# A helical minibinder against a DUF4935 domain-containing protein

## The starting interface

The starting design was a 64-residue minibinder whose two helices lay against a largely helical face of a DUF4935 domain-containing protein from *Methanosarcina barkeri*.

Target sequence: MELFLDTNILVGYVFKTDMLNFQSVYVINSRFDKYSSCNVKRELKNVCKGKVNIAKSDMDEILIKLSRKKAAVDHKKLMSILNKHYLKPSITTLWDAKLSTRDPRILSNELRGIIRTFNIEYRRNISLVDGCITFVNRGNERYDDVCLKLKETGLKRSNSADFEIMLDAHHVGLTKSNDLHFITADWEDIVKRKDAIVACTSLKNIILLKEFSNYCKMRS

Starting binder: DAKEIIEAIMAALEVVQEEIEEADKEIEDSGDEDALKILSDLWKIYDELSDRLLEAFRKKKAEE

Co-folded model of the target and the binder:
Amino acid sequence: MELFLDTNILVGYVFKTDMLNFQSVYVINSRFDKYSSCNVKRELKNVCKGKVNIAKSDMDEILIKLSRKKAAVDHKKLMSILNKHYLKPSITTLWDAKLSTRDPRILSNELRGIIRTFNIEYRRNISLVDGCITFVNRGNERYDDVCLKLKETGLKRSNSADFEIMLDAHHVGLTKSNDLHFITADWEDIVKRKDAIVACTSLKNIILLKEFSNYCKMRS
Amino acid sequence: DAKEIIEAIMAALEVVQEEIEEADKEIEDSGDEDALKILSDLWKIYDELSDRLLEAFRKKKAEE
Repeated sequence: MELFLDTNILVGYVFKTDMLNFQSVYVINSRFDKYSSCNVKRELKNVCKGKVNIAKSDMDEILIKLSRKKAAVDHKKLMSILNKHYLKPSITTLWDAKLSTRDPRILSNELRGIIRTFNIEYRRNISLVDGCITFVNRGNERYDDVCLKLKETGLKRSNSADFEIMLDAHHVGLTKSNDLHFITADWEDIVKRKDAIVACTSLKNIILLKEFSNYCKMRS
Repeated sequence: DAKEIIEAIMAALEVVQEEIEEADKEIEDSGDEDALKILSDLWKIYDELSDRLLEAFRKKKAEE
């Protein structure tokens, strides 16, 4: 059994506080050979960079307030921003240390430390993904017959990375694996259409991320 | 064995995540500060279990 990993699996792995994280860790650390595509790799980098840049921008607003020494920082606003941007474990650290009652300069230094650690960890986790996954380039392969059949499943091509990623998975199942299993967290667009997609592609199966550990247990 | 430990940690993480999601919803709905304390405690448990999961995988790989 070989795995093709959707973008949401890799995003879930990169951010420790992502709701998919521990399930993505299980998949990434499984014994099975792991594939994805250059399209997924590009999407991963763009999504992760976007999330980190938004988090930095929101944190910069708080740091500006703290530097002006006007810093009665609203704890609920700080907690909301940290929660929004995958910084939830850092919330527990700040809360336990009672940093909300401390000197604004100390709080500002702790927030800068949190942002710095977050940026280092995200980049490290992308490098770990690069080291354990084979990213395949579909190149100029069009698979026009598969495209027509995929459209009939209701999977939309316009504005959907899912369509292009499915063609990439089809290519991997033809060229690299004869037992390729597509792993995704996307019930609504992908898993719901599992039988139709498998019937028209080289995929052996499509597995919902949260069911993967049980699927592996049942096969043992 | 390492497989049984991993499966136990995965089951525990699933329960803790469900509790975190409930606490997040309670904070959004009411703004209850007691829910912030519960959420903080749940994230500590999650973080510990996550670290144990990674360690269990490292040990399993070292045995192979």

Binder Ile6, Met10, Leu13, Tyr46, Leu53 and Phe57 covered a hydrophobic patch formed by target Phe22, Val25 and Tyr26. Elsewhere, binder Asp24 paired with target Lys88, binder Asp47 and Asp51 with target Lys16, and binder Lys44 with target Asp96.

All structures and binding changes described here were computed, not observed. Each trial introduced mutations into the template, the best binder up to that point.

## The aromatic patch and its surroundings

With leucine in place of Gln17, glycine in place of Ser40, asparagine in place of Asp51 and glutamate in place of Phe57, the first variant was predicted to rank far below the template. No reliable pose emerged. Binder Phe57 had rested on target Val25, Tyr26 and Asn29, where a charge was probably costly, but a hydrogen bond and a salt bridge were also at stake.

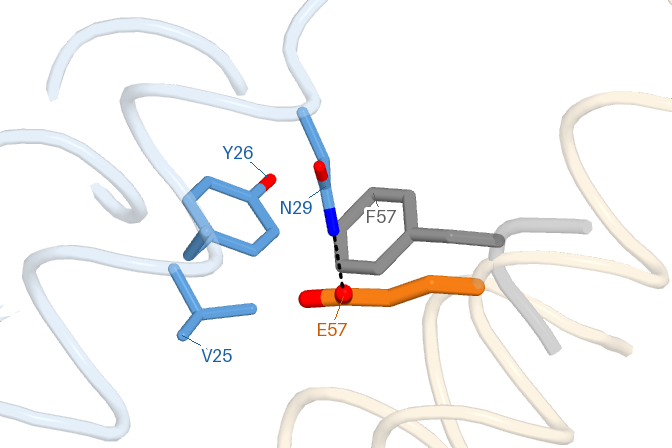
Glutamate in place of Phe57 near target Val25, Tyr26 and Asn29, with the old side chain gray, the new orange and target residues blue. The close-ups each come from a single predicted structure, whose polar contacts are dashed; the text follows the consensus of the predictions, so the two can differ.

Once phenylalanine stood in place of Lys3, aspartate in place of Glu21 and aspartate in place of Phe57, predicted affinity was much lower. The binding mode was again unresolved. An acid facing the hydrophobic patch was a plausible cause, although binder Lys3 had also hydrogen-bonded to target Ser220.

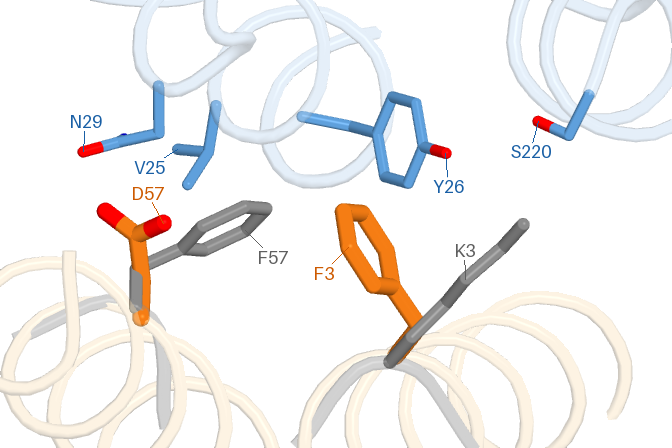
Phenylalanine in place of Lys3 and aspartate in place of Phe57, laid onto the template's pose, with target Val25, Tyr26, Asn29 and Ser220.

The modelled interface with proline in place of Glu33 was about as stable as before, and the template stood. The glutamate had held no lasting contact; the proline grazed target Trp95, which binder Ser40 now also met.

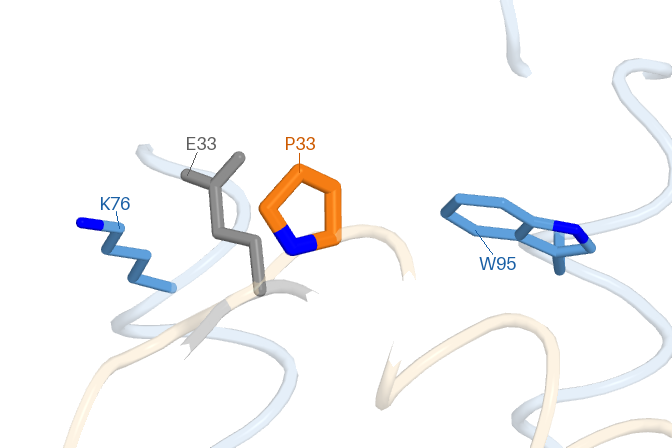
Proline in place of Glu33, with target Lys76 and Trp95.

Tryptophan in place of Phe57 sent predicted binding sharply down. This lone mutation left no dependable pose, suggesting that the larger ring did not fit against target Val25, Tyr26 and Asn29.

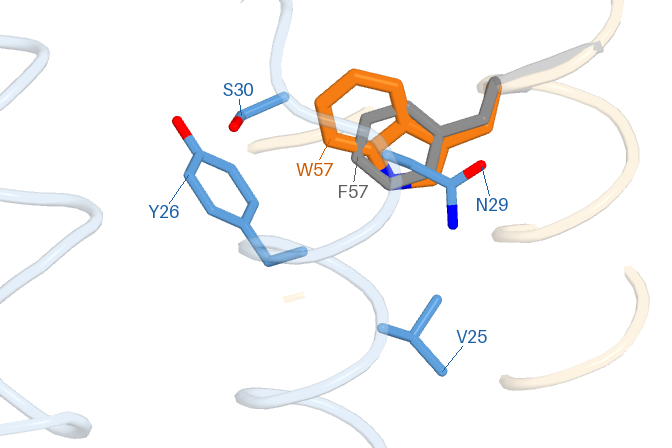
Tryptophan in place of Phe57, laid onto the template's pose, with target Val25, Tyr26, Asn29 and Ser30.

For aspartate in place of Glu7, isoleucine in place of Leu36, arginine in place of Lys37 and leucine in place of Phe57, the computed verdict was improved binding. This variant became the template. Binder Asp7 formed a salt bridge with target Lys217, where glutamate had only packed, and binder Ile36 and Arg37 settled against target Trp95. The smaller leucine kept the phenylalanine's partners, while binder Asp51 lost its bridge to target Lys16. No single mutation could be credited.

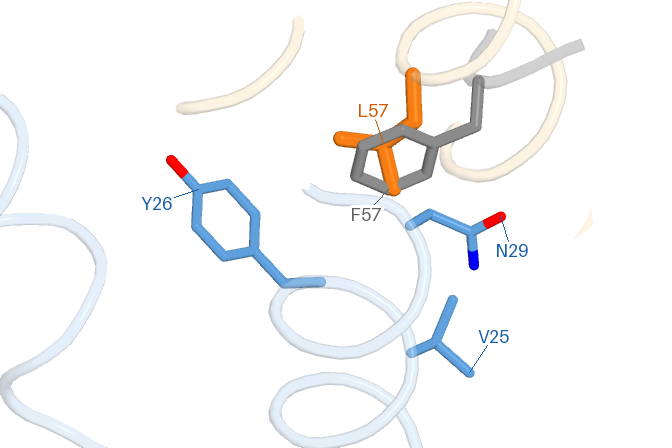
Leucine in place of Phe57, with target Val25, Tyr26 and Asn29.

## The turn and the helix flanks

The sixth trial put tryptophan in place of both Asp24 and Gly31, valine in place of Glu33 and glutamine in place of Tyr46; relative to the template, predicted binding deteriorated. Both tryptophans found packing around target Met79. However, position 24 gave up its salt bridge to target Lys88, and position 46 traded packing on target Phe22 and a hydrogen bond to target Asn21 for a bond to that lysine. The losses apparently outweighed the gains.

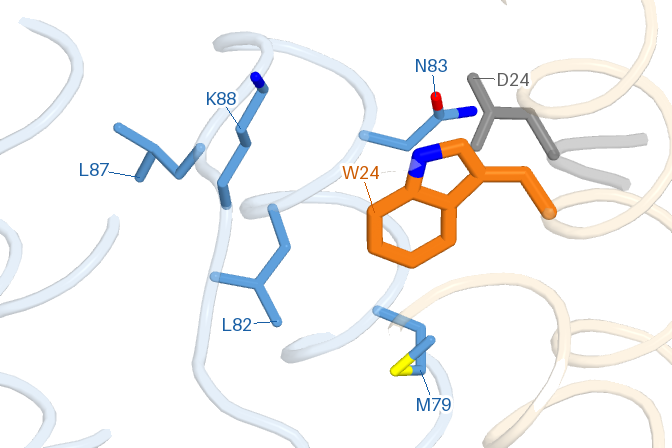
Tryptophan in place of Asp24, with target Met79, Leu82, Asn83 and Lys88.

With isoleucine in place of Leu54, the binder was predicted to rank above the template, and replaced it. Leucine had packed on target Val25; isoleucine also reached target Asn29, and binder Glu14 came to rest on target Phe22. Branching nearer the backbone presumably suited this surface better.

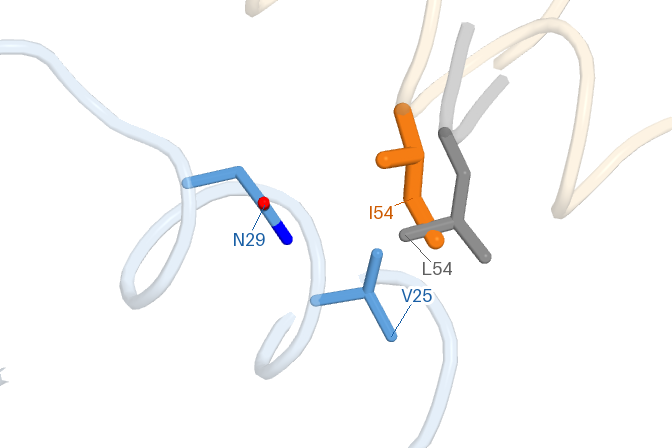
Isoleucine in place of Leu54, with target Val25 and Asn29.

With proline in place of Gly31, expected affinity was far lower. The glycine had only brushed target Lys76, yet no credible pose remained. The turn between the binder's helices may have needed a backbone conformation that proline could not adopt.

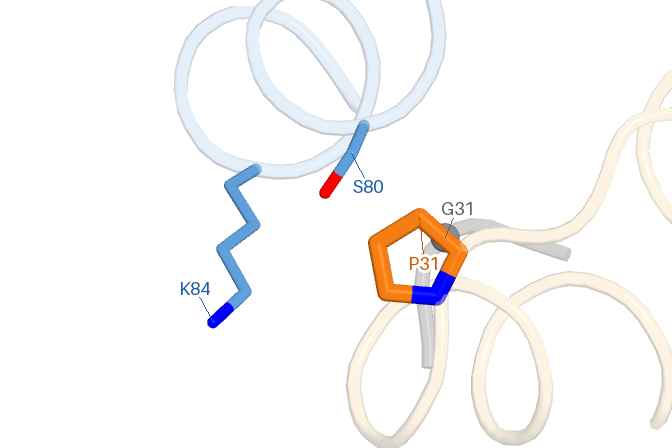
Proline in place of Gly31, laid onto the template's pose, with target Ser80 and Lys84.

After leucine was put in place of Lys3, glutamine in place of Glu21 and aspartate in place of Glu28, the modelled interface was more stable, and all three were carried forward. Binder Gln21 gained packing on target Met19, while position 28 shifted its glancing contact from target Asn83 to Ser80. Binder Lys3 had lain against target Lys217, so losing it may have eased repulsion, though the contributions could not be separated.

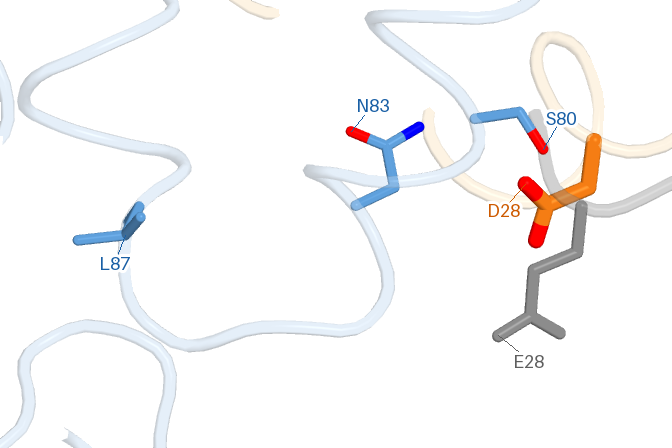
Aspartate in place of Glu28, with target Ser80, Asn83 and Leu87.

Glutamine in place of Arg52 left predicted binding essentially flat and was not retained. Neither side chain engaged the target steadily.

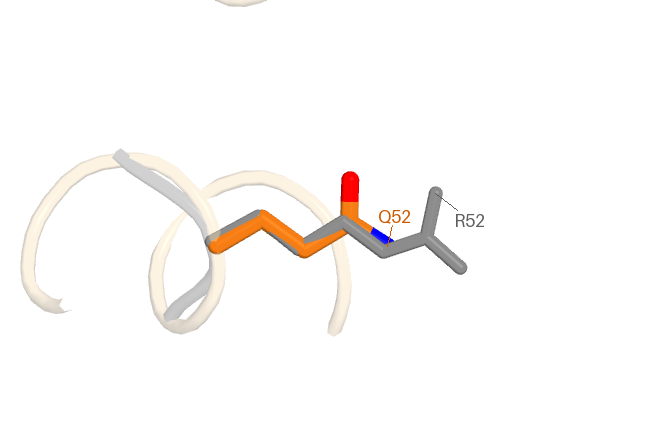
Glutamine in place of Arg52, with no target residue close enough to be drawn.

Proline in place of Glu33, tried on the current template, drew a computed verdict of steady binding and was set aside. Only a marginal contact with target His75 disappeared, and proline is often tolerated at the start of a helix.

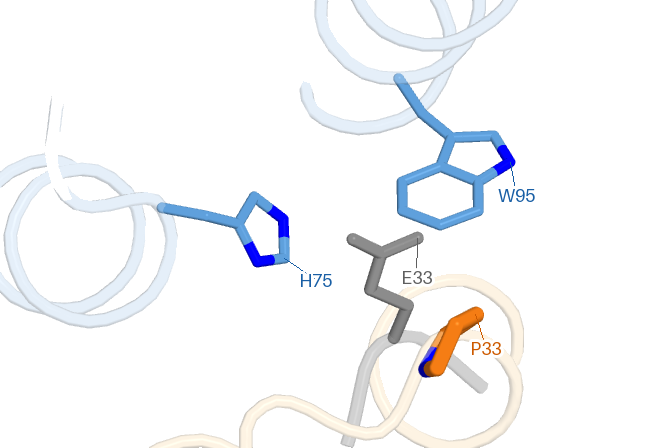
Proline in place of Glu33, with target His75 and Trp95.

## The central face and its charged rim

The twelfth trial placed aspartate at both Glu14 and Leu57, tyrosine in place of Leu53 and arginine in place of Glu64; against the template, predicted binding deteriorated severely. No pose could be trusted. An acid again occupied the position facing target Tyr26, and a positive charge replaced the salt-bridge partner of target Arg31; either could have contributed.

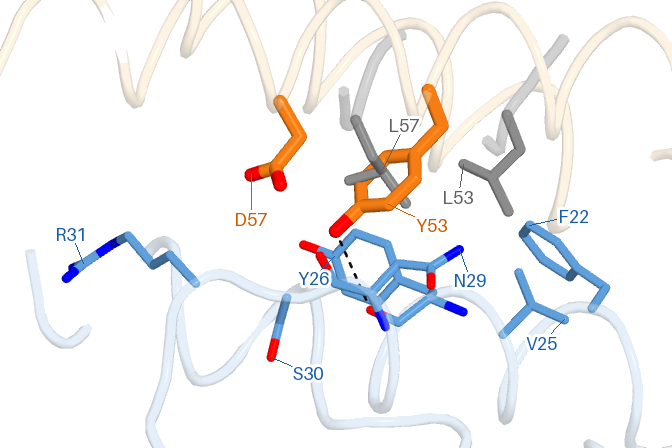
Tyrosine in place of Leu53 and aspartate in place of Leu57, with target Phe22, Val25, Tyr26, Asn29 and Arg31.

With isoleucine in place of Met10, glutamate in place of Leu13, serine in place of Ile27 and threonine in place of Ser40, the binder ranked far below the template in the prediction. The pose shifted, and binder residues 10, 14 and 17 all lost their packing on target Phe22. Binder Glu13 still met that ring, but a carboxylate was probably a poor substitute for leucine. New hydrogen bonds to target Gln23 and Ser213 did not compensate.

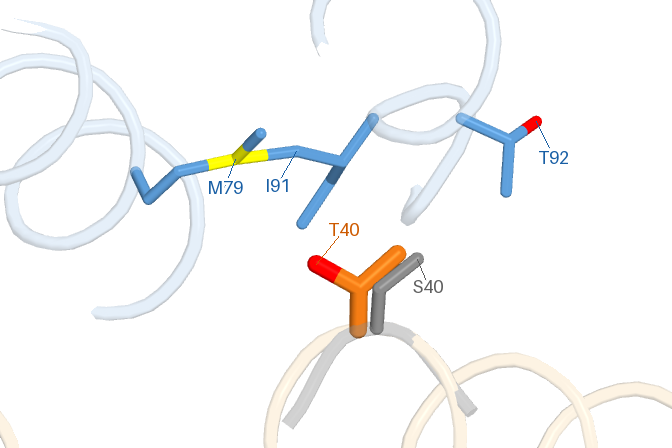
Threonine in place of Ser40, with the old binder laid onto the new pose, near target Met79, Ile91 and Thr92.

Once phenylalanine was in place of Leu13, glutamate in place of Ser40, leucine in place of Tyr46 and isoleucine in place of Leu57, computed affinity was much lower. The complex had no convincing pose. Leucine could not reproduce the tyrosine's hydrogen bonds to target Asn21 and the backbone of target Phe22, and the glutamate risked repulsion from target Asp96.

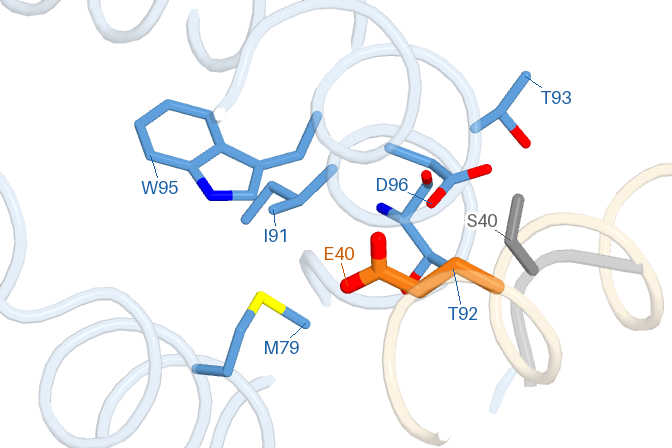
Glutamate in place of Ser40, laid onto the template's pose, near target Thr92, Trp95 and Asp96.

The interface with histidine in place of Gln17, methionine in place of Arg37 and arginine in place of Ser50 was predicted to be less stable. Histidine kept the packing on target Met19 and Phe22 but lost the hydrogen bond to the former's backbone. Methionine met target Trp95 but forfeited the arginine's salt bridge to target Asp96, and binder Arg50 brought a like charge close to target Lys16. Poorer polar matching seemed the likeliest explanation.

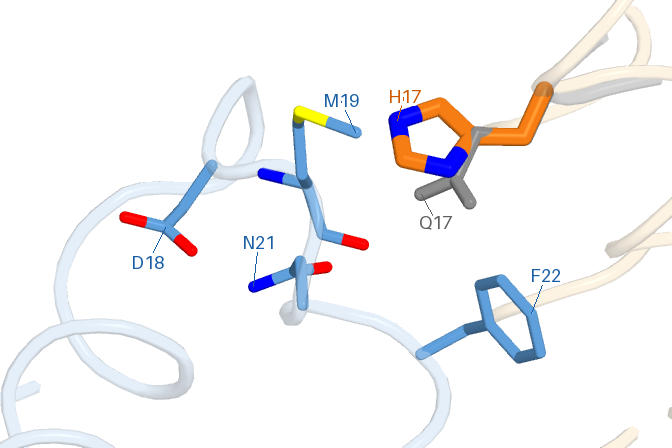
Histidine in place of Gln17, with target Asp18, Met19, Asn21 and Phe22.

Leucine in place of Ile6, glutamate in place of Arg37, valine in place of Asp47 and tyrosine in place of Leu57 took modelled binding steeply down. The tyrosine still packed on target Tyr26 and Asn29, but binder Leu6 drew away from that ring. Positions 37 and 47 lost their salt bridges to target Asp96 and Lys16, respectively, and a bridge from binder Lys44 to the aspartate was evidently not enough to offset the changes.

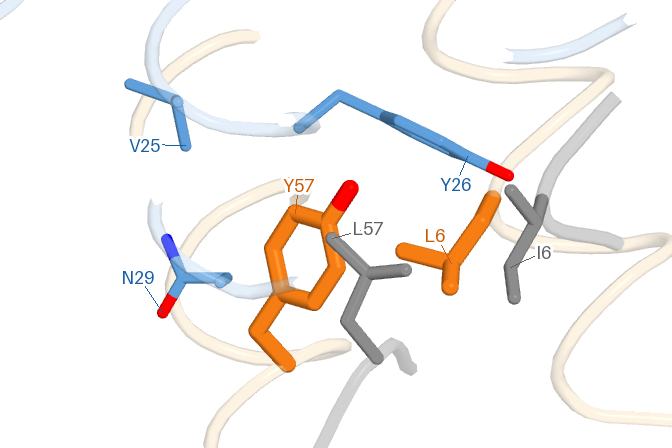
Tyrosine in place of Leu57 and leucine in place of Ile6, with target Val25, Tyr26 and Asn29.

For phenylalanine in place of Glu14, leucine in place of Asp24 and threonine in place of Ser40, the computed verdict was greatly worsened binding. Without a reliable pose the cause remained uncertain. Leucine could not pair with target Lys88, and the larger side chains may have crowded target Phe22 and Thr92.

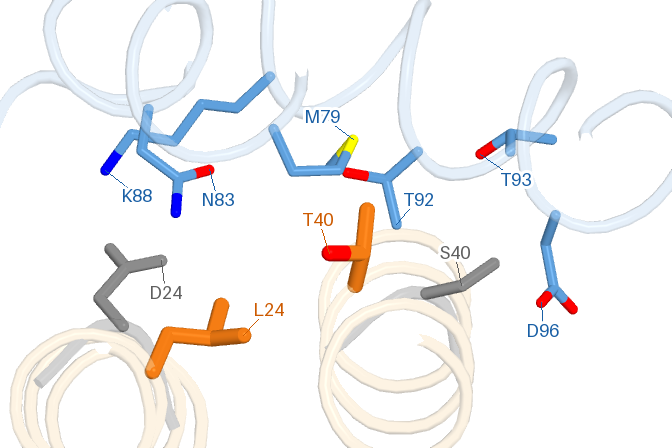
Threonine in place of Ser40 and leucine in place of Asp24, laid onto the template's pose, with target Lys88, Thr92 and Asp96.

## The interface as a whole

The best design was the ninth trial's, which combined its mutations with those of the fifth and seventh. It was predicted to bind far better than the starting design, in a confidently modelled pose.

Final binder: DALEIIDAIMAALEVVQEEIQEADKEIDDSGDEDAIRILSDLWKIYDELSDRLIEALRKKKAEE

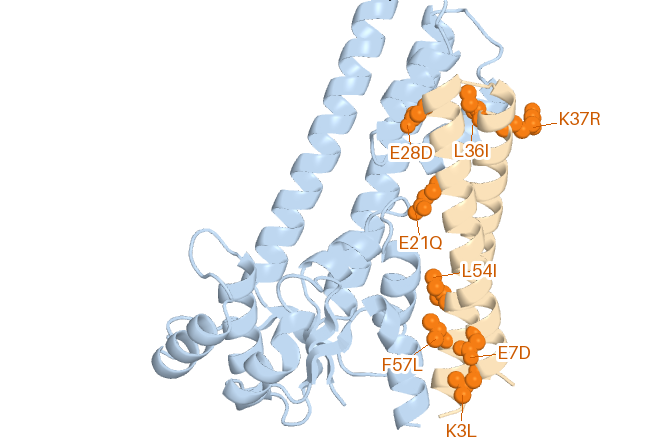
The final complex, with the target pale blue, the binder pale orange and side chains that differ from the start as orange spheres.

The predictions favored moderately sized aliphatic side chains at binder positions 6, 10, 13, 54 and 57, covering target Phe22, Val25, Tyr26 and Asn29. Binder Gln17 and Tyr46 supplied both packing and hydrogen bonds beside them. Around the rim, the favored charges were acids at binder positions 7, 24, 47 and 64, facing target Lys217, Lys88, Lys16 and Arg31, and arginine at 37, facing target Asp96.

Single mutations supported isoleucine at 54 and argued against tryptophan at 57 and proline at 31, while positions 33 and 52 tolerated the changes tried. Less directly, since they came from combined mutations, the predictions favored keeping a small serine at 40 and avoiding acids at 13 or 57, a positive charge near target Lys16, and the exchange of salt bridges for hydrophobic bulk.